# Reshaping a nanobody against a DUF91 domain-containing protein

The target was a DUF91 domain-containing protein from a Candidatus Woesearchaeota archaeon.

Target sequence: MYVEELSSIIEDEYDFVLRNIPIYSKRNRLVGEIDLMGIKDDKIDVYEVKCSHRIVKAQKQLKKIKKYYKDKVRNTFFFCGESGALLSV

Starting nanobody, numbered sequentially along the chain: QVKLQESGGGLVQPGGSLRLSCASSVPIFSEYLMGWYRQAPGKQRELVAGIDFDGIINYADSVKGRFTISRDDAKNTVFLQMNSLTTEDTAVYYCNAYSVLSGSGPQYWGQGTQVTVSS

Folding the sequences together gives this model.
């Protein structure tokens, strides 16, 4: 629900907007999931979506994503579904 | 290694149609975002049409209703049907395959095919 709402808000800024993207370790173990990813200019923006304002938990998840994608990550954001707040983190 | 080969470009009059093809040397549709991009002289390369690995399609606003992206999974080929062409569509058209799921995964570009719309 909130992921679909956010996707419609940001979709015009990107070449692709992808949802629920799994991340696997080198040993092919599921280590995380990206809620929303925007792709443009050979870079990605990553959005973590929570119902409430759980920014610390979102930041931990975004650190994993940054390690996985390294220099391909341009921006990381947190979206709070209840308030509609979108924060660069 | 993914190799992409575009074909179908050429010279066409305004109002005309062209169909571009992008053939891949390997199966691509389960792992790659496929896109048609174009670059006109003096302009930045822009997405024209994209199809993700779930088959969801997006178009640039400037081509909606005129262009159609499609794929043939058995032939590992992506197509771009271009109708109602205008001089604004003149550009080199590139096919792109992007493996975003594998982190530092590769992005592959075709060599490009010239489309020229001129009266």
């Amino acid at each position: 629900m909130y992921v679909e709402e956010l996707s419609s808000i940001i979709e015009d800024e990107y070449d692709f907007v992808l949802r629920n993207i799994p991340i696997y370790s080198k040993r092919n173990r599921l280590v995380g999931e990206i809620d929303l990813m925007g792709i443009k200019d050979d870079k990605i923006d990553v959005y973590e979506v929570k119902c409430s304002h759980r920014i610390v938990k979102a930041q931990k998840q975004l650190k994993k994503i940054k390690k996985y994608y390294k220099d391909k990550v341009r921006n990381t954001f947190f979206f709070c579904g209840e308030s509609g707040a979108l924060l660069s983190v | 290694q993914v190799k992409l080969q575009e074909s179908g470009g050429g010279l066409v009059q305004p109002g005309g149609s062209l169909r571009l093809s992008c053939a891949s040397s390997v199966p691509i549709f389960s792992e790659y975002l496929m896109g048609w991009y174009r670059q006109a002289p003096g302009k930045q390369r822009e997405l024209v049409a994209g199809i993700d690995f779930d088959g969801i399609i997006n178009y640039a606003d400037s081509v909606k209703g005129r262009f159609t992206i499609s794929r043939d999974d058995a032939k590992n080929t992506v197509f771009l049907q271009m109708n109602s062409l205008t001089t604004e569509d003149t550009a080199v058209y590139y096919c792109n395959a992007y493996s975003v799921l594998s982190g530092s995964g590769p992005q592959y570009w075709g060599q490009g095919t010239q489309v020229t719309v001129s009266s």

Every structure and binding outcome here was computed, and nothing was measured.

## 1. Leu33Tyr and Gly105Trp

Leu33Tyr and Gly105Trp made predicted binding far weaker than for the starting design. The mutant could not be placed reliably on the target. Leu33, in CDR1, had rested against the target's Phe16 and Leu18, while Gly105, in CDR3, had only grazed its Lys72. Either new ring may have been too bulky.

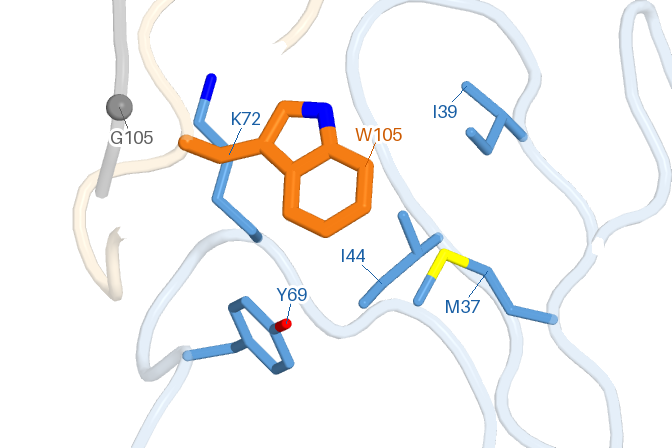
Gly105Trp near the target's Ile44, Tyr69 and Lys72, with the old residue gray, the new one orange and target residues blue. In every panel, a dashed line is a polar contact in that particular model; the text follows the consensus of the predictions, so the two can differ.

## 2. Leu33His and Tyr98His

With Leu33His and Tyr98His in place, modelled binding was again far weaker than at the start, with no dependable pose. Tyr98, in CDR3, had leaned on the target's Ile39. Polar histidine probably suited one or both of these hydrophobic sites poorly.

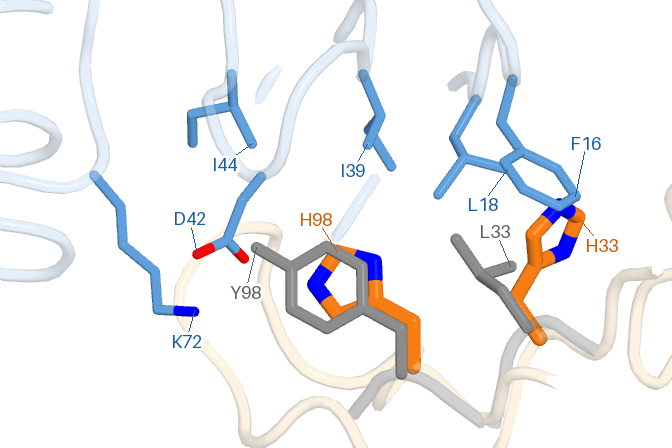
Leu33His and Tyr98His laid onto the earlier pose, near the target's Phe16, Leu18 and Ile39.

## 3. Leu33Trp and Gln107Lys

Swapping in Leu33Trp and Gln107Lys left a much weaker predicted binder, whose position was uncertain. Gln107, in CDR3, had hydrogen-bonded to the target's Asp42. Lysine could in principle pair with that acid, so I suspected the large tryptophan more.

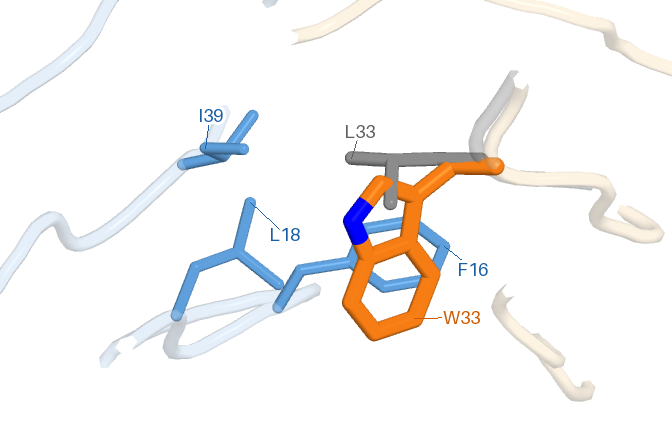
Leu33Trp laid onto the earlier pose, beside the target's Phe16, Leu18 and Ile39.

## 4. Gly50Ser and Ile51Leu

Next came Gly50Ser and Ile51Leu, in CDR2. They badly hurt predicted binding, and no convincing complex emerged. Both original residues had only brushed the target's Phe16, so the contacts explained little.

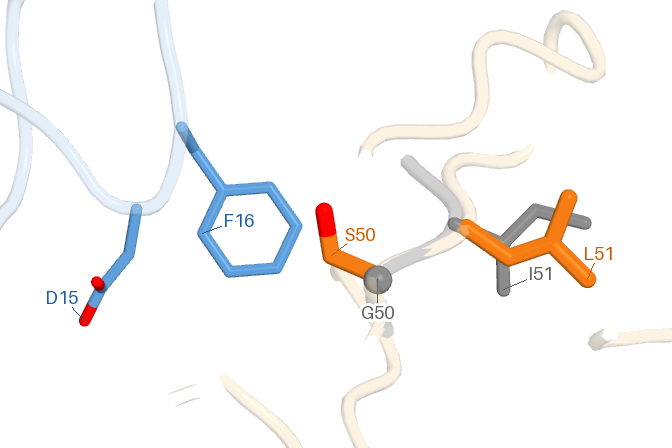
Gly50Ser and Ile51Leu laid onto the earlier pose, near the target's Asp15 and Phe16.

## 5. Leu101Phe and Gln107Ser

As for Leu101Phe and Gln107Ser, computed binding improved, and this mutant became the best design so far. In CDR3, Phe101 kept the backbone hydrogen bond to the target's Tyr68 and lay against Pro22 instead of Ile21. Ser107 gave up the bond to the target's Asp42, but the binder's Tyr98 now bonded to that residue's backbone and touched both it and Ile44.

The binder's Asp52 and Val100 lost contact with the target's Leu18 and Ile39, respectively. Ring stacking against proline, or room made for Tyr98, may have outweighed those losses.

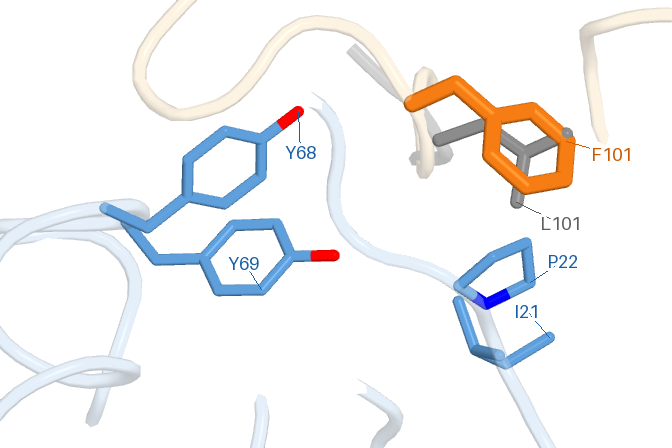
Leu101Phe among the target's Ile21, Pro22, Tyr68 and Tyr69.

## 6. Tyr98Ser and Ser104Thr

Tyr98Ser and Ser104Thr made predicted binding far weaker than for the best design so far. Ser98 kept none of the tyrosine's contacts with the target's Ile39, Asp42 and Ile44, probably being too short. In CDR3, Thr104 added contact with the target's Tyr69 but lost a main-chain bond to Tyr68, and the binder's Gly103 released its bond to Lys72.

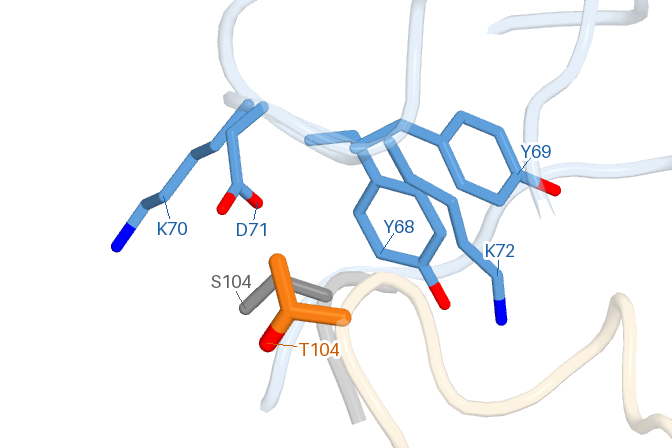
Ser104Thr beside the target's Tyr68, Tyr69, Lys70 and Lys72.

## 7. Phe53Tyr and Gly103Lys

With Phe53Tyr and Gly103Lys in place, expected binding fell below that of the best design so far. Tyr53, in CDR2, met the target's Leu18 as phenylalanine had. Lys103 traded a backbone bond to the target's Lys72 for contact with Tyr68. Nearby, the binder's Ser102 gained a bond to Lys72, Gly105 lost one and Ser104 left Lys70. Added positive charge may have been unwelcome near these target lysines.

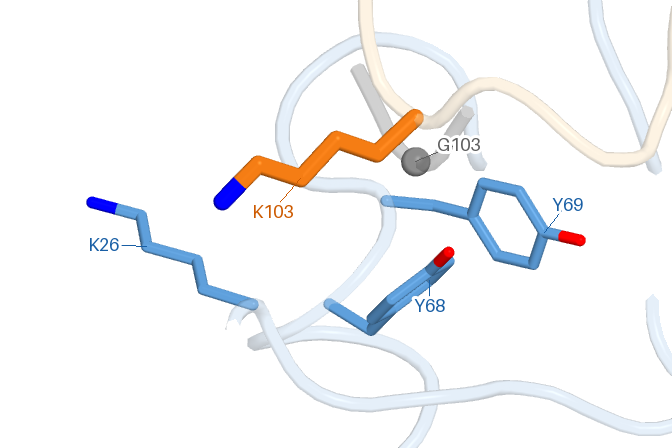
Gly103Lys near the target's Lys26, Tyr68 and Tyr69.

## 8. Ser99Phe and Ser102Leu

Swapping Ser99Phe and Ser102Leu into CDR3 gave a weaker predicted binder. Phe99 lost the backbone bond to the target's Lys72. Leu102, where serine had skimmed Tyr68 and Lys72, reached the target's Ser25 and Lys26, and the binder's Phe101 bonded to the Tyr24 backbone. Meanwhile the binder's Tyr98 left Asp42 and Ile44, suggesting that the loop had shifted away from useful contacts.

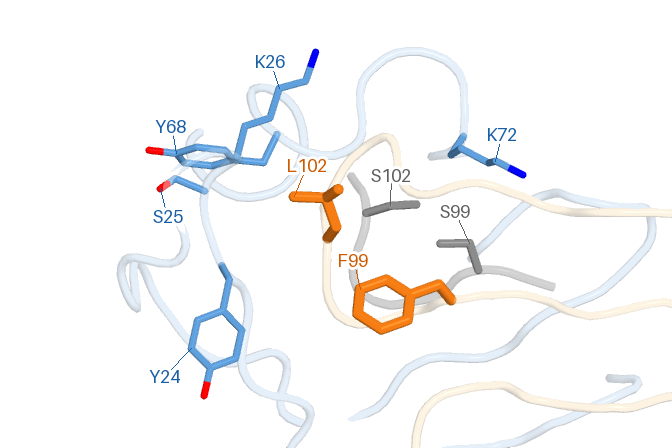
Ser99Phe and Ser102Leu with the target's Tyr24, Ser25, Lys26, Tyr68 and Lys72.

## 9. Gly50Phe and Asp52Phe

Consider Gly50Phe and Asp52Phe. They sharply reduced predicted binding and left no trustworthy pose. The original CDR2 residues had lain at the fringes of the target's Phe16 and Leu18. That hydrophobic surface might have welcomed rings, but perhaps there was no room. Both mutants that replaced Gly50 had now lost the pose.

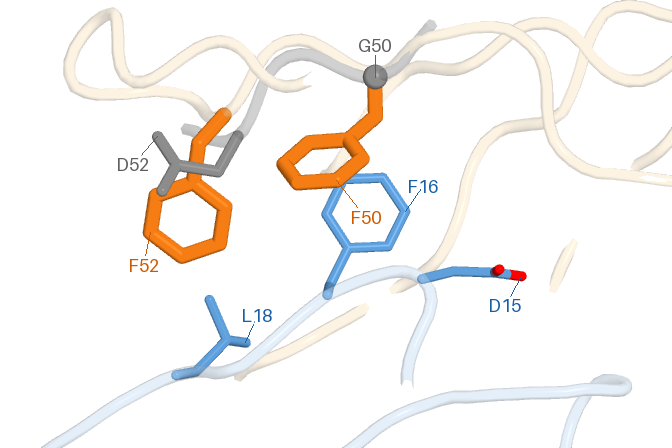
Gly50Phe and Asp52Phe laid onto the earlier pose, near the target's Asp15, Phe16 and Leu18.

## 10. Leu33Asn and Ser104Arg

In the case of Leu33Asn and Ser104Arg, modelled binding suffered greatly, without a credible pose. Asparagine put a polar amide where leucine had met the target's Phe16 and Leu18. Arginine brought positive charge where serine had touched the target's Lys70 and bonded to the Tyr68 backbone. Every Leu33 replacement had lost the pose, suggesting a need for a compact aliphatic side chain, though none came alone.

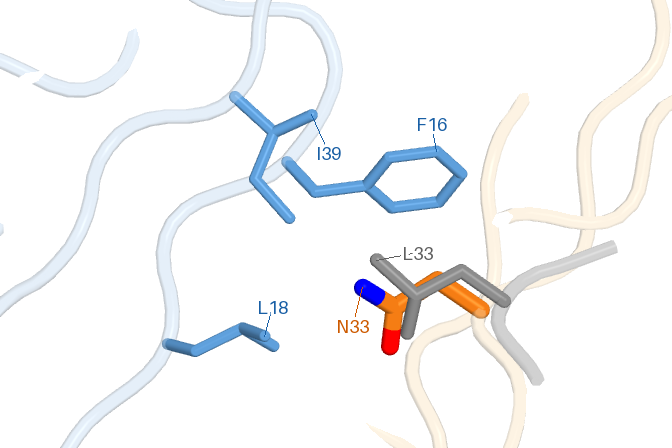
Leu33Asn beside the target's Phe16, Leu18 and Ile39.

## 11. Ser99Glu and Ser104Gly

Ser99Glu and Ser104Gly made predicted binding weaker. Glu99 lost the backbone bond to the target's Lys72 and formed no salt bridge in return. Gly104 let go of the target's Tyr68 and Lys70. The binder's Tyr98, Phe101 and Gly103 also lost hydrogen bonds, as might happen if the loop had loosened.

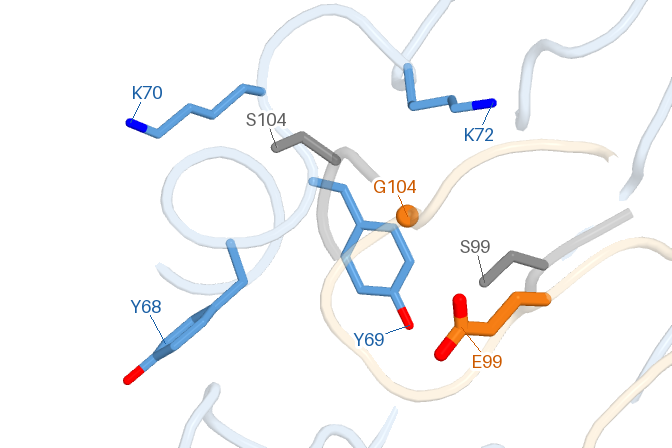
Ser99Glu and Ser104Gly near the target's Tyr68, Tyr69, Lys70 and Lys72.

## 12. Ile56Lys and Gly105Leu

With Ile56Lys and Gly105Leu in place, predicted binding was stronger, making this the best design so far. Leu105 exchanged glycine's backbone bond to the target's Lys72 for side-chain packing against Ile44, Tyr69 and Lys72. In CDR2, Lys56 lightly touched the target's Ser7, Glu11 and Val17, where isoleucine had made no lasting contact.

The binder's Asp52 regained Leu18, while its Tyr98 lost Ile44 and the Asp42 bond, and its Gly103 lost the Lys72 bond. Burying leucine seemed the likelier benefit, although attraction between Lys56 and Glu11 may have contributed.

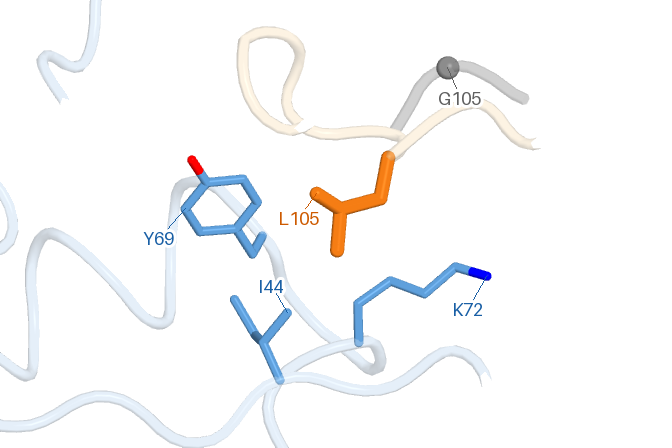
Gly105Leu against the target's Ile44, Tyr69 and Lys72, with the old binder laid onto the new pose.

## 13. Asp52Val and Leu105Ile

Swapping in Asp52Val and Leu105Ile left a weaker predicted binder than the best design so far. Val52 added the target's Phe16 to its Leu18 contact, and Ile105 kept leucine's partners. The only visible loss was between the binder's Tyr98 and the target's Ile39, so the contacts gave only a partial explanation.

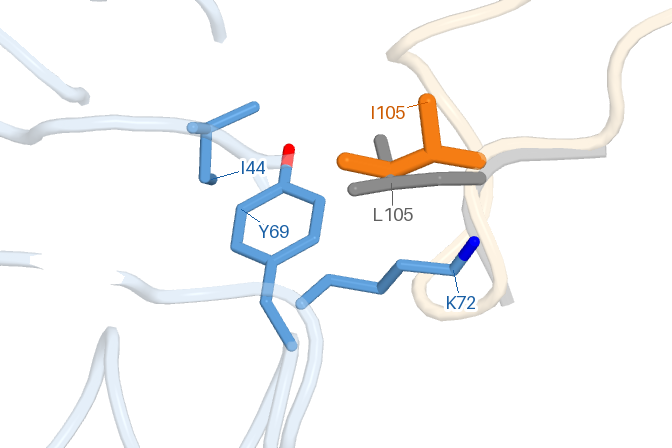
Leu105Ile beside the target's Ile44, Tyr69 and Lys72.

## 14. Ile51Tyr and Phe53Trp

Then came Ile51Tyr and Phe53Trp. They greatly weakened computed binding. Tyr51 still only brushed the target's Phe16, and Trp53 still met Leu18. The binder's Asp52 lost Leu18, but its Leu47 gained Phe16 and its Ser104 bonded to the Tyr68 backbone. These modest changes did not account for so large a drop.

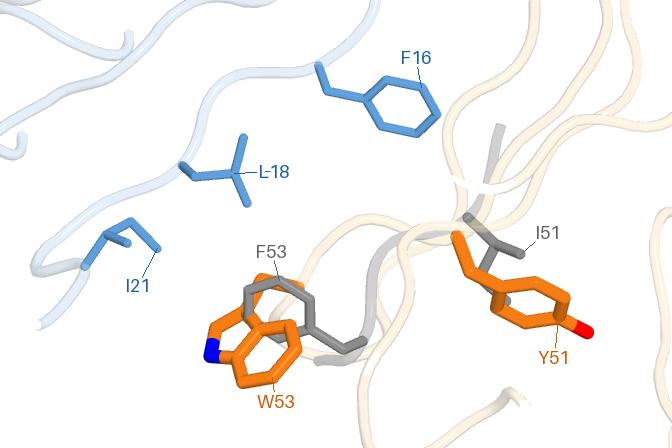
Ile51Tyr and Phe53Trp near the target's Phe16, Leu18 and Ile21.

## 15. Tyr98Lys and Gly103Pro

As for Tyr98Lys and Gly103Pro, predicted binding improved, giving a new best design so far. Lys98 stayed against the target's Ile39 but lost contact with Asp42, so no salt bridge explained the gain. Its long hydrocarbon stem could presumably reach where serine could not. Pro103 settled against the target's Tyr68, which glycine had only grazed, and may have stiffened the loop without adding charge.

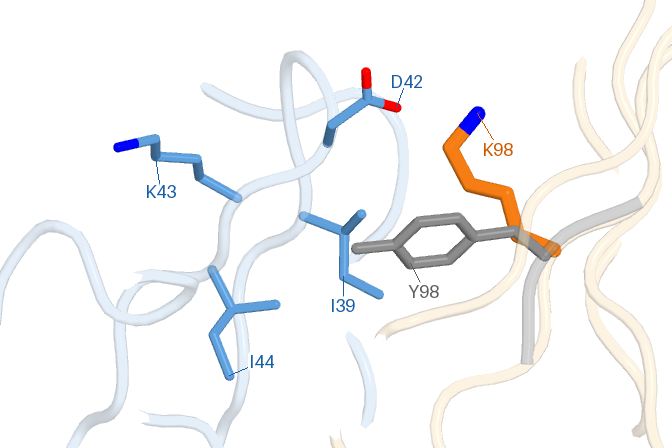
Tyr98Lys near the target's Ile39, Asp42, Lys43 and Ile44.

## 16. Ile51Leu and Leu105Ala

Ile51Leu and Leu105Ala made predicted binding far weaker than for the best design so far. Ala105 bonded through its backbone to the target's Lys72 but lost the packing against Ile44, Tyr69 and Lys72, while the binder's Phe101 gained contact with Pro22. Leu51 remained at the edge of the target's Phe16. The lost packing was a plausible cause, but every mutant replacing Ile51 had fared very poorly.

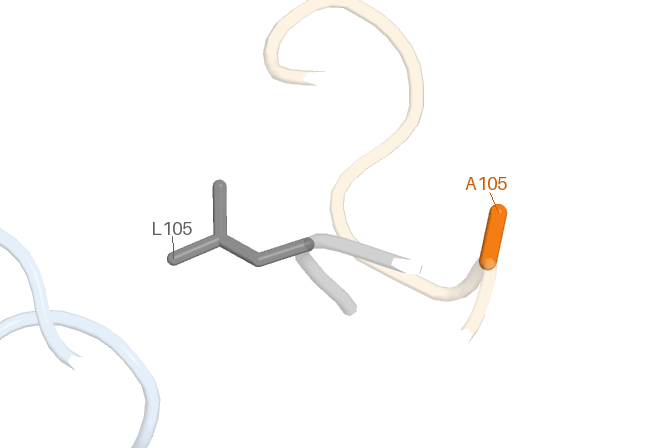
Leu105Ala, with the old binder laid onto the new pose and no target residue close enough to draw.

## What the predictions favored

The best design overall was mutant 15, carrying Ile56Lys, Tyr98Lys, Leu101Phe, Gly103Pro, Gly105Leu and Gln107Ser. It was predicted to bind far better than the start, with a confidently modelled interface.

Final sequence: QVKLQESGGGLVQPGGSLRLSCASSVPIFSEYLMGWYRQAPGKQRELVAGIDFDGKINYADSVKGRFTISRDDAKNTVFLQMNSLTTEDTAVYYCNAKSVFSPSLPSYWGQGTQVTVSS

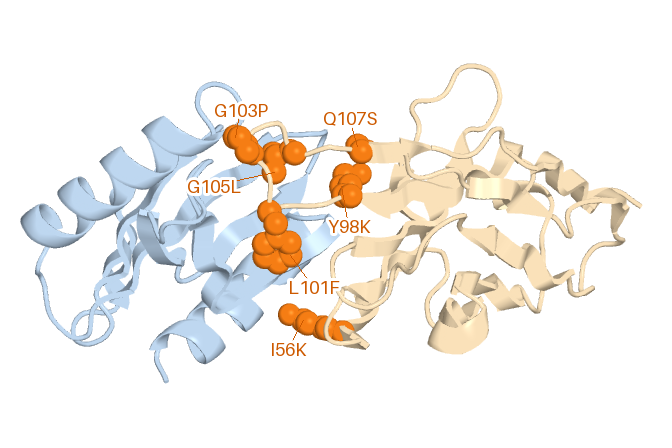
The whole final complex, with the target pale blue, the binder pale orange and side chains that differ from the start as orange spheres.

Because replacements came in pairs, each preference remains an inference. The predictions favored hydrophobic cover for the target's strands: Leu33 against Phe16 and Leu18, Phe53 against Leu18 and Ile21, and Val100 against Leu18 and Met37. The binder's Asp52 also touched Leu18, while its Tyr37 and Asn58 hydrogen-bonded to the target's Asp15, with framework Leu47 alongside.

In CDR3, they favored a long side chain at 98 reaching the target's Ile39, phenylalanine at 101 by Ile21 or Pro22, proline at 103 against Tyr68, and leucine at 105 against Ile44, Tyr69 and Lys72. Backbone bonds from the binder's Val100 and Phe101 held the target's Tyr69 and Tyr68.

The changes to avoid in the binder, by these predictions, were aromatic or polar residues at 33, replacement of Gly50, Ile51, Ser99 or Ser104, larger rings at 53, and short side chains at 98 or 105.